Designing a Minibinder Against the Accessory Protein CooC

The binder covered a largely helical surface of CooC, an accessory protein of the CO dehydrogenase/acetyl-CoA synthase complex. Leucines and methionines there offered nonpolar contact, with several arginines around them. All structures and outcomes described here were computed, and no affinity was measured.

Target sequence: MPKLLVCGRGGSGKSTLVALLAQCLGEEGKVLVVDADESNLGLGTMLRLQPPEKTLMDYLGGKPAVREKLMAALRGSGDEKVQMFAEKTTIDDLPPECMYGNGQVAWVRIGKIEHVMEGCACPMGALARSFLNNLIVGKDEWVLVDTEAGVEHFGRGVLEGVDAVLLVAEPSHESVVLVDKAISLCREAGKRHAVVLNKVVEEAEPVLKKMLAERGVEASGVLPYSPAISWANLWGEPLEGGLMGSEINALVGKIKGLVGLI

Starting 84-residue binder: QFIPNKYGVIENMLDLAQDVLENAGSDQAGDLRAEMTELLTLAARHFQEQGLYREADATRAILADFQAGRDERLIRDINAIVDM

In silico complex, binder last:
Amino acid sequence: MPKLLVCGRGGSGKSTLVALLAQCLGEEGKVLVVDADESNLGLGTMLRLQPPEKTLMDYLGGKPAVREKLMAALRGSGDEKVQMFAEKTTIDDLPPECMYGNGQVAWVRIGKIEHVMEGCACPMGALARSFLNNLIVGKDEWVLVDTEAGVEHFGRGVLEGVDAVLLVAEPSHESVVLVDKAISLCREAGKRHAVVLNKVVEEAEPVLKKMLAERGVEASGVLPYSPAISWANLWGEPLEGGLMGSEINALVGKIKGLVGLI
Amino acid sequence: QFIPNKYGVIENMLDLAQDVLENAGSDQAGDLRAEMTELLTLAARHFQEQGLYREADATRAILADFQAGRDERLIRDINAIVDM
């Protein structure tokens, strides 16, 4: 019953990978995509899903209401039971104003990330962790948490609530540095993780693998650059089913092994 | 049974600290500063109870500076707790 955190810098194709994984896994059961990064409907467009009416933050009354719940929890863990979400919530129990789904894939949005300083975040990590901890994931169900690179406090805040982390790197020095940093965070937390190389052109693959190998890292998947995906993203069109099917199926097999399903 | 971890507490401190700084000259400034004082006090206690003694000490230092009006580095000092 896996919950997977998917991380990568902006431009890595992380949301595209989340969409492709969701399509593949949704053929076997239900997938909930938890969007922790408000994009301009890109993820919803790729999956043919409408944006939910409200974020989970808005549903709870916004940042002030979430802040007050966190404050109440700090005042006394035994004095008052503080809950953001009902315990043992299933995907089907989610408020319909916060979720949109097609029977195979559903989409929720945590809220907007407001940047204060480098690495700053609002209380979205606490909200997301509370949501994930109270969420019951049934047989053949998956949760994919989509988060933007550079939100280190958010990622650290939710690691407890996920079973594994998928780190997406594209051909750039910055992407390798960010992946290396993220691996260190996962190792410190004792969290299972895997690296996926995305947007790989043939010439870059051996260089990227060498850079990762120098850091003791082996990629669990390699996804080639796809003109079809680039074209769909340019025109704001949904992704066709089966794109990179063999690569996605192989990656799903690796992810299932990583989380102990096979 | 919502119990914030270290990072959830830090997120809450950063969120409120931003509101404090953005509203320093407004009618809300006094209320926001009072709320920030309470949050820093509670956060320090929470870190202490969780065995996070370095984080608790750092939070108390931030609180002391904040109450003394020395809060020009509030966001930076809170962020420094992350890696302790």

Each step made two replacements in the binder and was compared with the baseline, the best design up to that point.

The first step combined Y7P with L42M. In the binder's first helix, Y7 had rested against target R156 and G157, while L42 in the second had touched target M71, L74 and R75. The variant underperformed the baseline in silico by a wide margin. No reliable binding pose emerged. Proline removes the aromatic ring and can distort a helix, but its effect could not be separated from the methionine's.

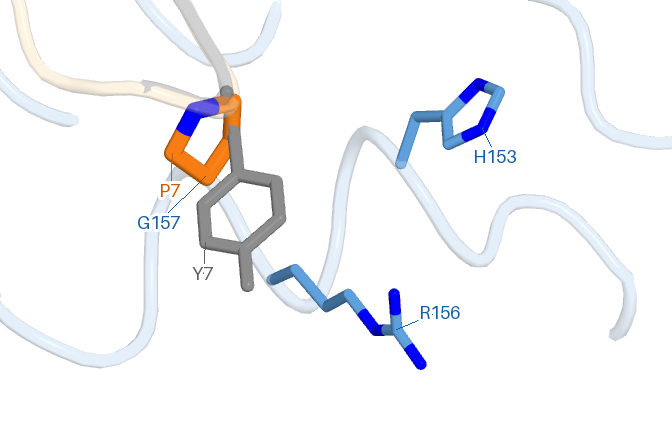
Y7P near target H153, R156 and G157, with the variant laid onto the earlier pose, the old side chain gray, the new one orange and target residues blue. Throughout, dashed lines are the polar contacts of just the one model drawn; some don't hold up in repeat predictions, and the text doesn't count them.

Step two paired L42E, at the same leucine, with I75W in the fourth helix, where isoleucine had contacted target M117. This design also underperformed severely in silico. Its placement was uncertain, so a charge in a nonpolar patch and an oversized ring were only possible explanations.

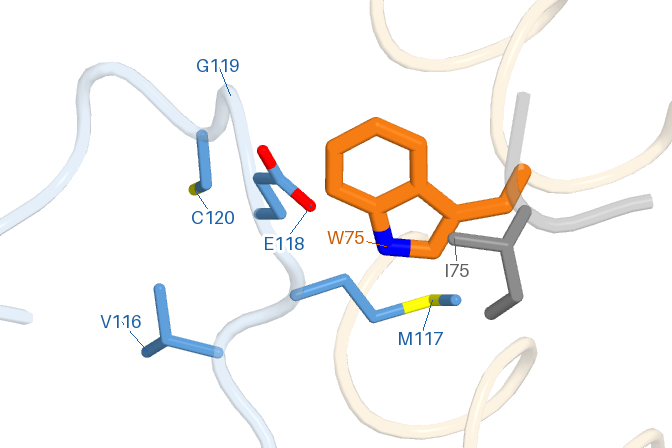
I75W near target V116, M117 and E118.

Next came R45V and I75M. Binder R45 had hydrogen-bonded to the backbone of target L74 and R75, and I75 again started beside target M117. In silico, the pair greatly underperformed. The model found no dependable pose. Valine cannot make arginine's side-chain hydrogen bonds, although the change at position 75 may also have mattered.

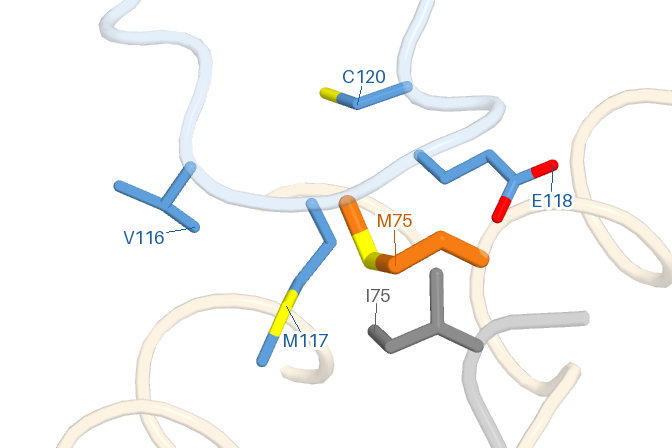
I75M beside target V116, M117 and E118.

Step four introduced Y7W and G8D. The tyrosine had lain against target R156 and G157, and the glycine had only grazed target L70 and A126. The result outperformed the baseline in silico by a large margin, and both replacements were carried forward. W7 stayed against target R156, while D8 contacted target A126 and formed a salt bridge with R129. The new charge pair plausibly helped, though the larger ring may have shared the credit.

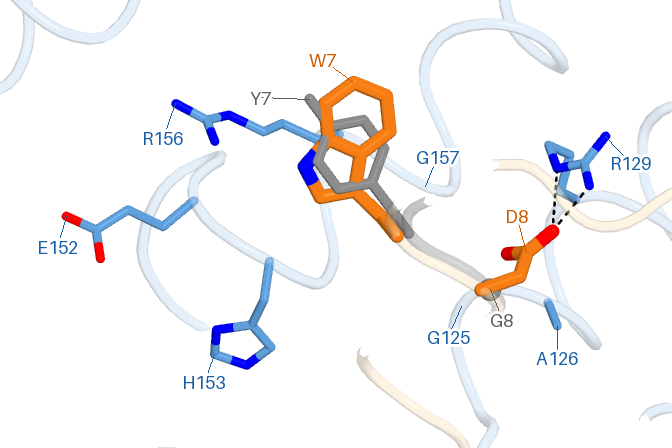
Y7W and G8D with target A126, R129, R156 and G157.

E11L and L21M followed. Binder E11 had touched target C122 and P123 and hydrogen-bonded to the backbone of G125 and A126, whereas L21 had no consistent partner. The variant underperformed in silico. L11 met target H153 instead, and M21 found no lasting contact. The likely cost was the loss of a carboxylate able to accept hydrogen bonds from backbone amides.

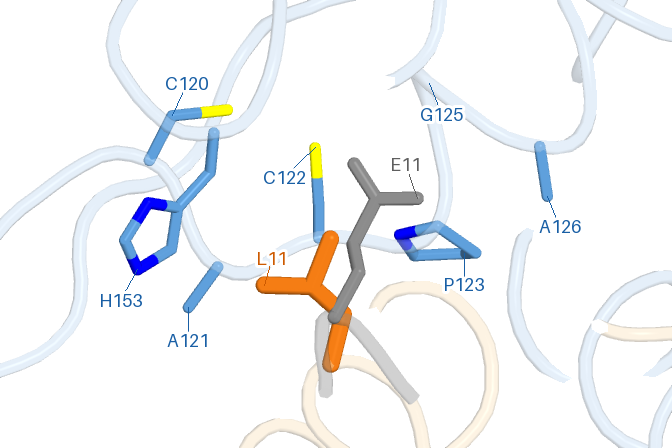
E11L among target C122, P123, G125, A126 and H153.

In step six, L21F altered the same unengaged leucine, and E35M replaced a glutamate that had brushed target R67 and M71. The design roughly matched the baseline in silico and was not retained. M35 settled against target M71 and F21 skimmed M117, but binder F2 lost target A73. These peripheral contacts apparently added little.

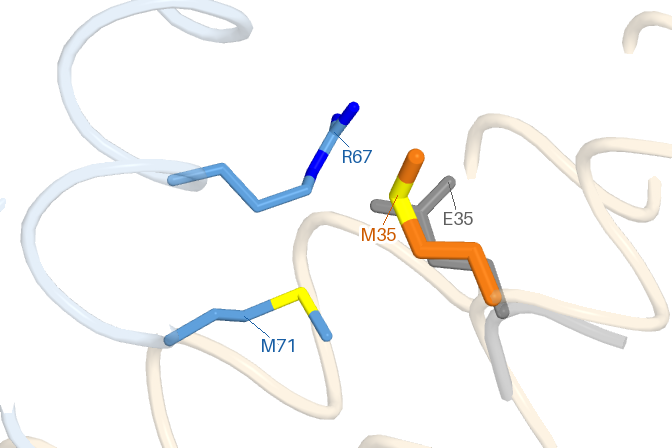
E35M beside target R67 and M71.

Step seven made P4Y and E38Q. P4, in the binder's N-terminal loop, had touched target A73 and L74, and E38 had contacted target M71 and formed a salt bridge with R75. Together the replacements underperformed heavily in silico. Y4 reached target L70 and L74, and Q38 made a hydrogen bond to R75 in place of the charge pair. Binder F2 lost its backbone hydrogen bond with target V82 and its contact with M84, suggesting that the loop had been disturbed as well.

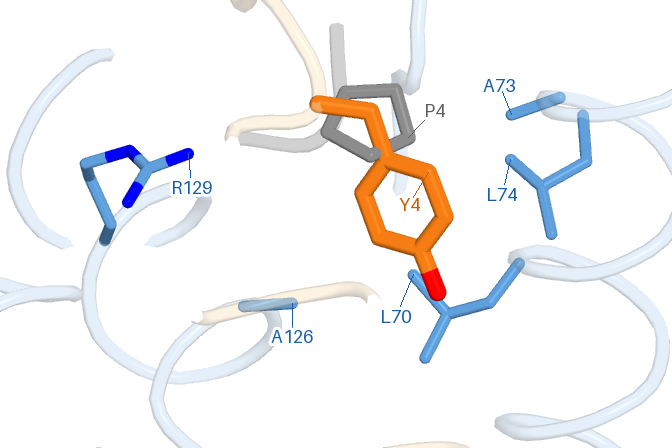
P4Y near target L70, A73 and L74.

L16V and L39F changed leucines that had rested on target R67 and M71, respectively. Performance in silico was essentially level, and the baseline stood. V16 kept its partner, while F39 spread across target L70, M71 and L74. The patch seemed to accommodate a ring, but broader contact brought this pair no net gain.

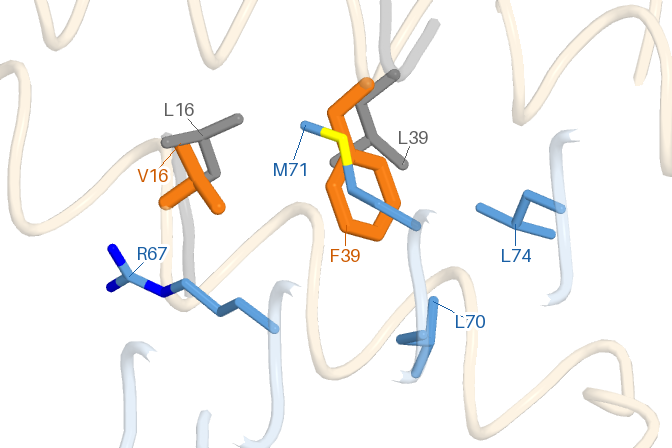
L39F and L16V with target R67, L70, M71 and L74.

The ninth step tested E11W with Q18I. E11 had held the backbone of target G125 and A126, and Q18 had touched target C120. This combination underperformed in silico. W11 lay against target L70, C122 and M124, and I18 against V116. As with leucine at position 11, nonpolar contact appeared not to repay the missing hydrogen bonds.

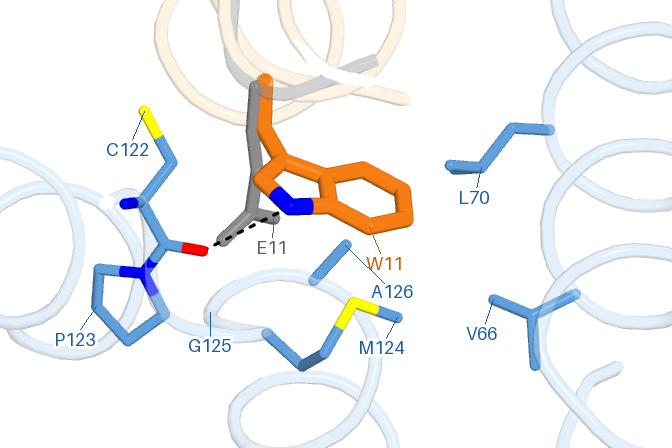
E11W among target L70, C122, M124, G125 and A126.

D8E and L42F came next. The aspartate had touched target A126 and paired with R129, and the leucine had contacted target L74 and R75. The variant ran about even with the baseline in silico and was set aside. E8 preserved the salt bridge and F42 kept both neighbors, so retaining charge at one site and hydrophobicity at the other probably sufficed.

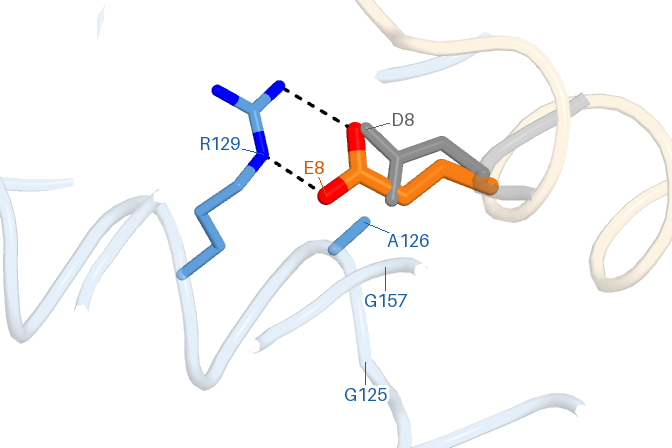
D8E near target A126 and R129.

Step eleven brought in N12L and N79E. In the baseline, N12 had touched target L70, while N79 had no persistent contact. The design outperformed the baseline in silico and took its place, with both replacements kept. L12 contacted target R67, L70 and M71, and binder L21 now reached target M117. E79 sat near target E118, a potentially repulsive pairing. Leucine's fit to the nonpolar patch was therefore the likelier benefit, though it was never tested alone.

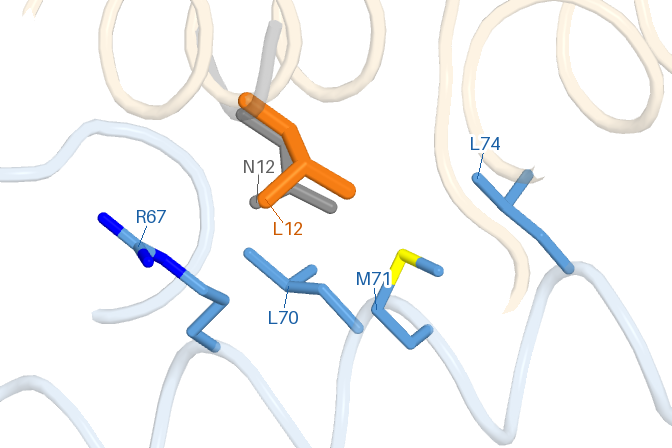
N12L with target R67, L70, M71 and L74.

E11L was then combined with L12M. E11 had touched target M124 and hydrogen-bonded to the G125 backbone, and L12 had covered target R67, L70 and M71. In silico, the variant underperformed sharply. L11 touched target C122, and M12 exchanged target R67 for L74. Binder I3 also lost its backbone hydrogen bond to target R129, and D19 its salt bridge with target K63. Removing the glutamate may have loosened the helix's seating, with methionine possibly adding to the cost.

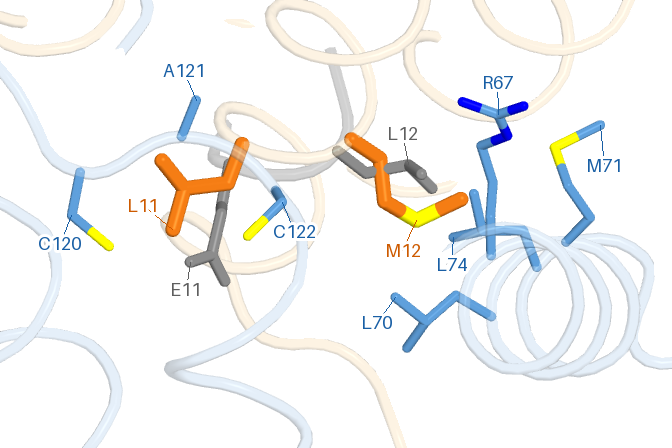
L12M and E11L near target R67, L70, M71, L74 and C122.

Step thirteen made P4F and N5Q, where proline had contacted target A73 and L74 and asparagine had touched target R129. It underperformed the baseline in silico. F4 added target L70 and Q5 gained a hydrogen bond to target E160, yet binder F2 again lost its hold on target V82 and M84. Both aromatic replacements of P4 thus accompanied the same disruption, suggesting that proline helped shape the loop.

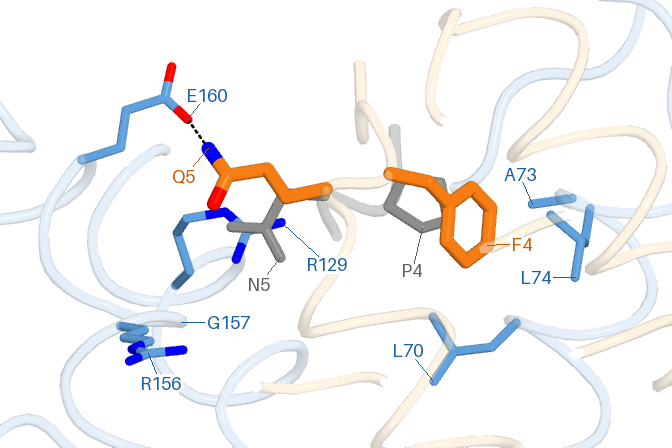
N5Q and P4F with target L70, A73, L74, R129 and E160.

Q18E and E22M replaced side chains that had hydrogen-bonded to target H115 and the backbone of target V116, respectively. The outcome in silico was little changed, so neither was adopted. Both new residues lay against target M117, which may have offset the lost bonds.

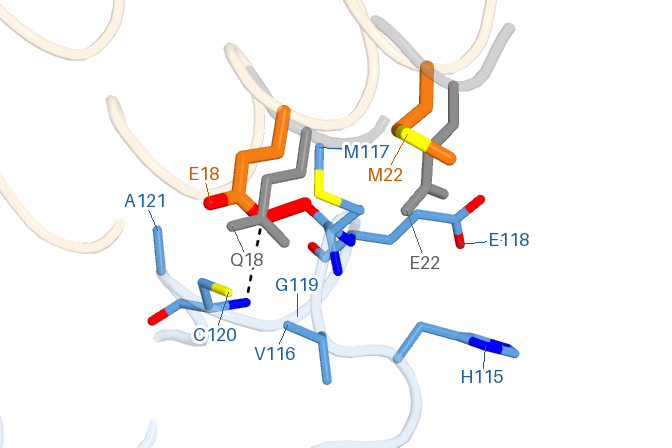
Q18E and E22M beside target H115, V116 and M117.

Step fifteen applied D8R and E38D. D8 had paired with target R129 and hydrogen-bonded to the A126 backbone, while E38 had paired with target R75 and touched M71. The variant underperformed drastically in silico. R8 placed a positive charge near target R129, the shorter D38 lost its salt bridge and scarcely reached target M71, and the pose shifted. Binder F2 also lost target V82, M84 and S130. Breaking two charge pairs was the probable cause.

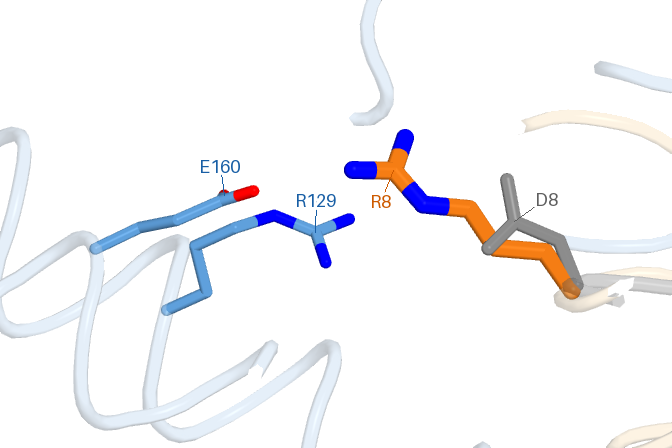
D8R near target R129 and E160, with the old binder laid onto the new pose.

The best design was that of step eleven, carrying Y7W, G8D, N12L and N79E. It far outperformed the starting binder in silico, and its interface was predicted with confidence.

Final binder sequence: QFIPNKWDVIELMLDLAQDVLENAGSDQAGDLRAEMTELLTLAARHFQEQGLYREADATRAILADFQAGRDERLIRDIEAIVDM

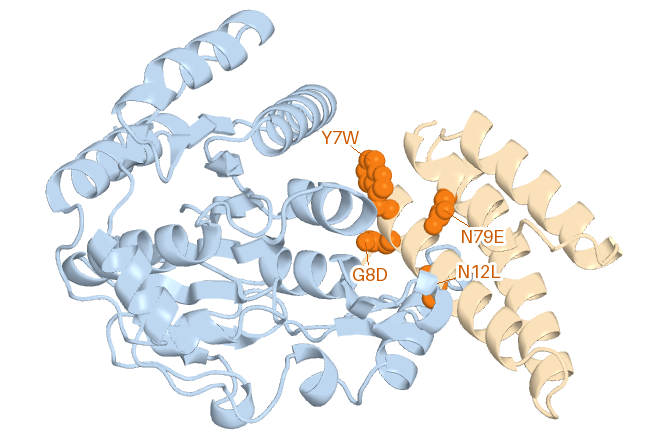
The final complex, with the target pale blue, the binder pale orange and side chains that differ from the start shown as orange spheres.

The predictions favored a nonpolar center bordered by acids. Binder L12, L39 and L42 covered target L70, M71 and L74, and W7 lay against target R156. An acid at binder position 8 suited target R129, and E38 suited target R75, while the untested D15 and D19 paired with target K63 and R67. Glutamate was preferred at binder position 11, facing the target's G125 backbone, and proline at 4, where it appeared to keep F2 seated.

Although every replacement was tested in a pair, the predictions argued against hydrophobic residues at 11, aromatic rings at 4, a positive charge at 8, and shortening or neutralizing E38. Proline at 7, methionine or glutamate at 42, valine at 45 and either replacement of I75 appeared only in designs without a reliable pose, so they too warranted caution.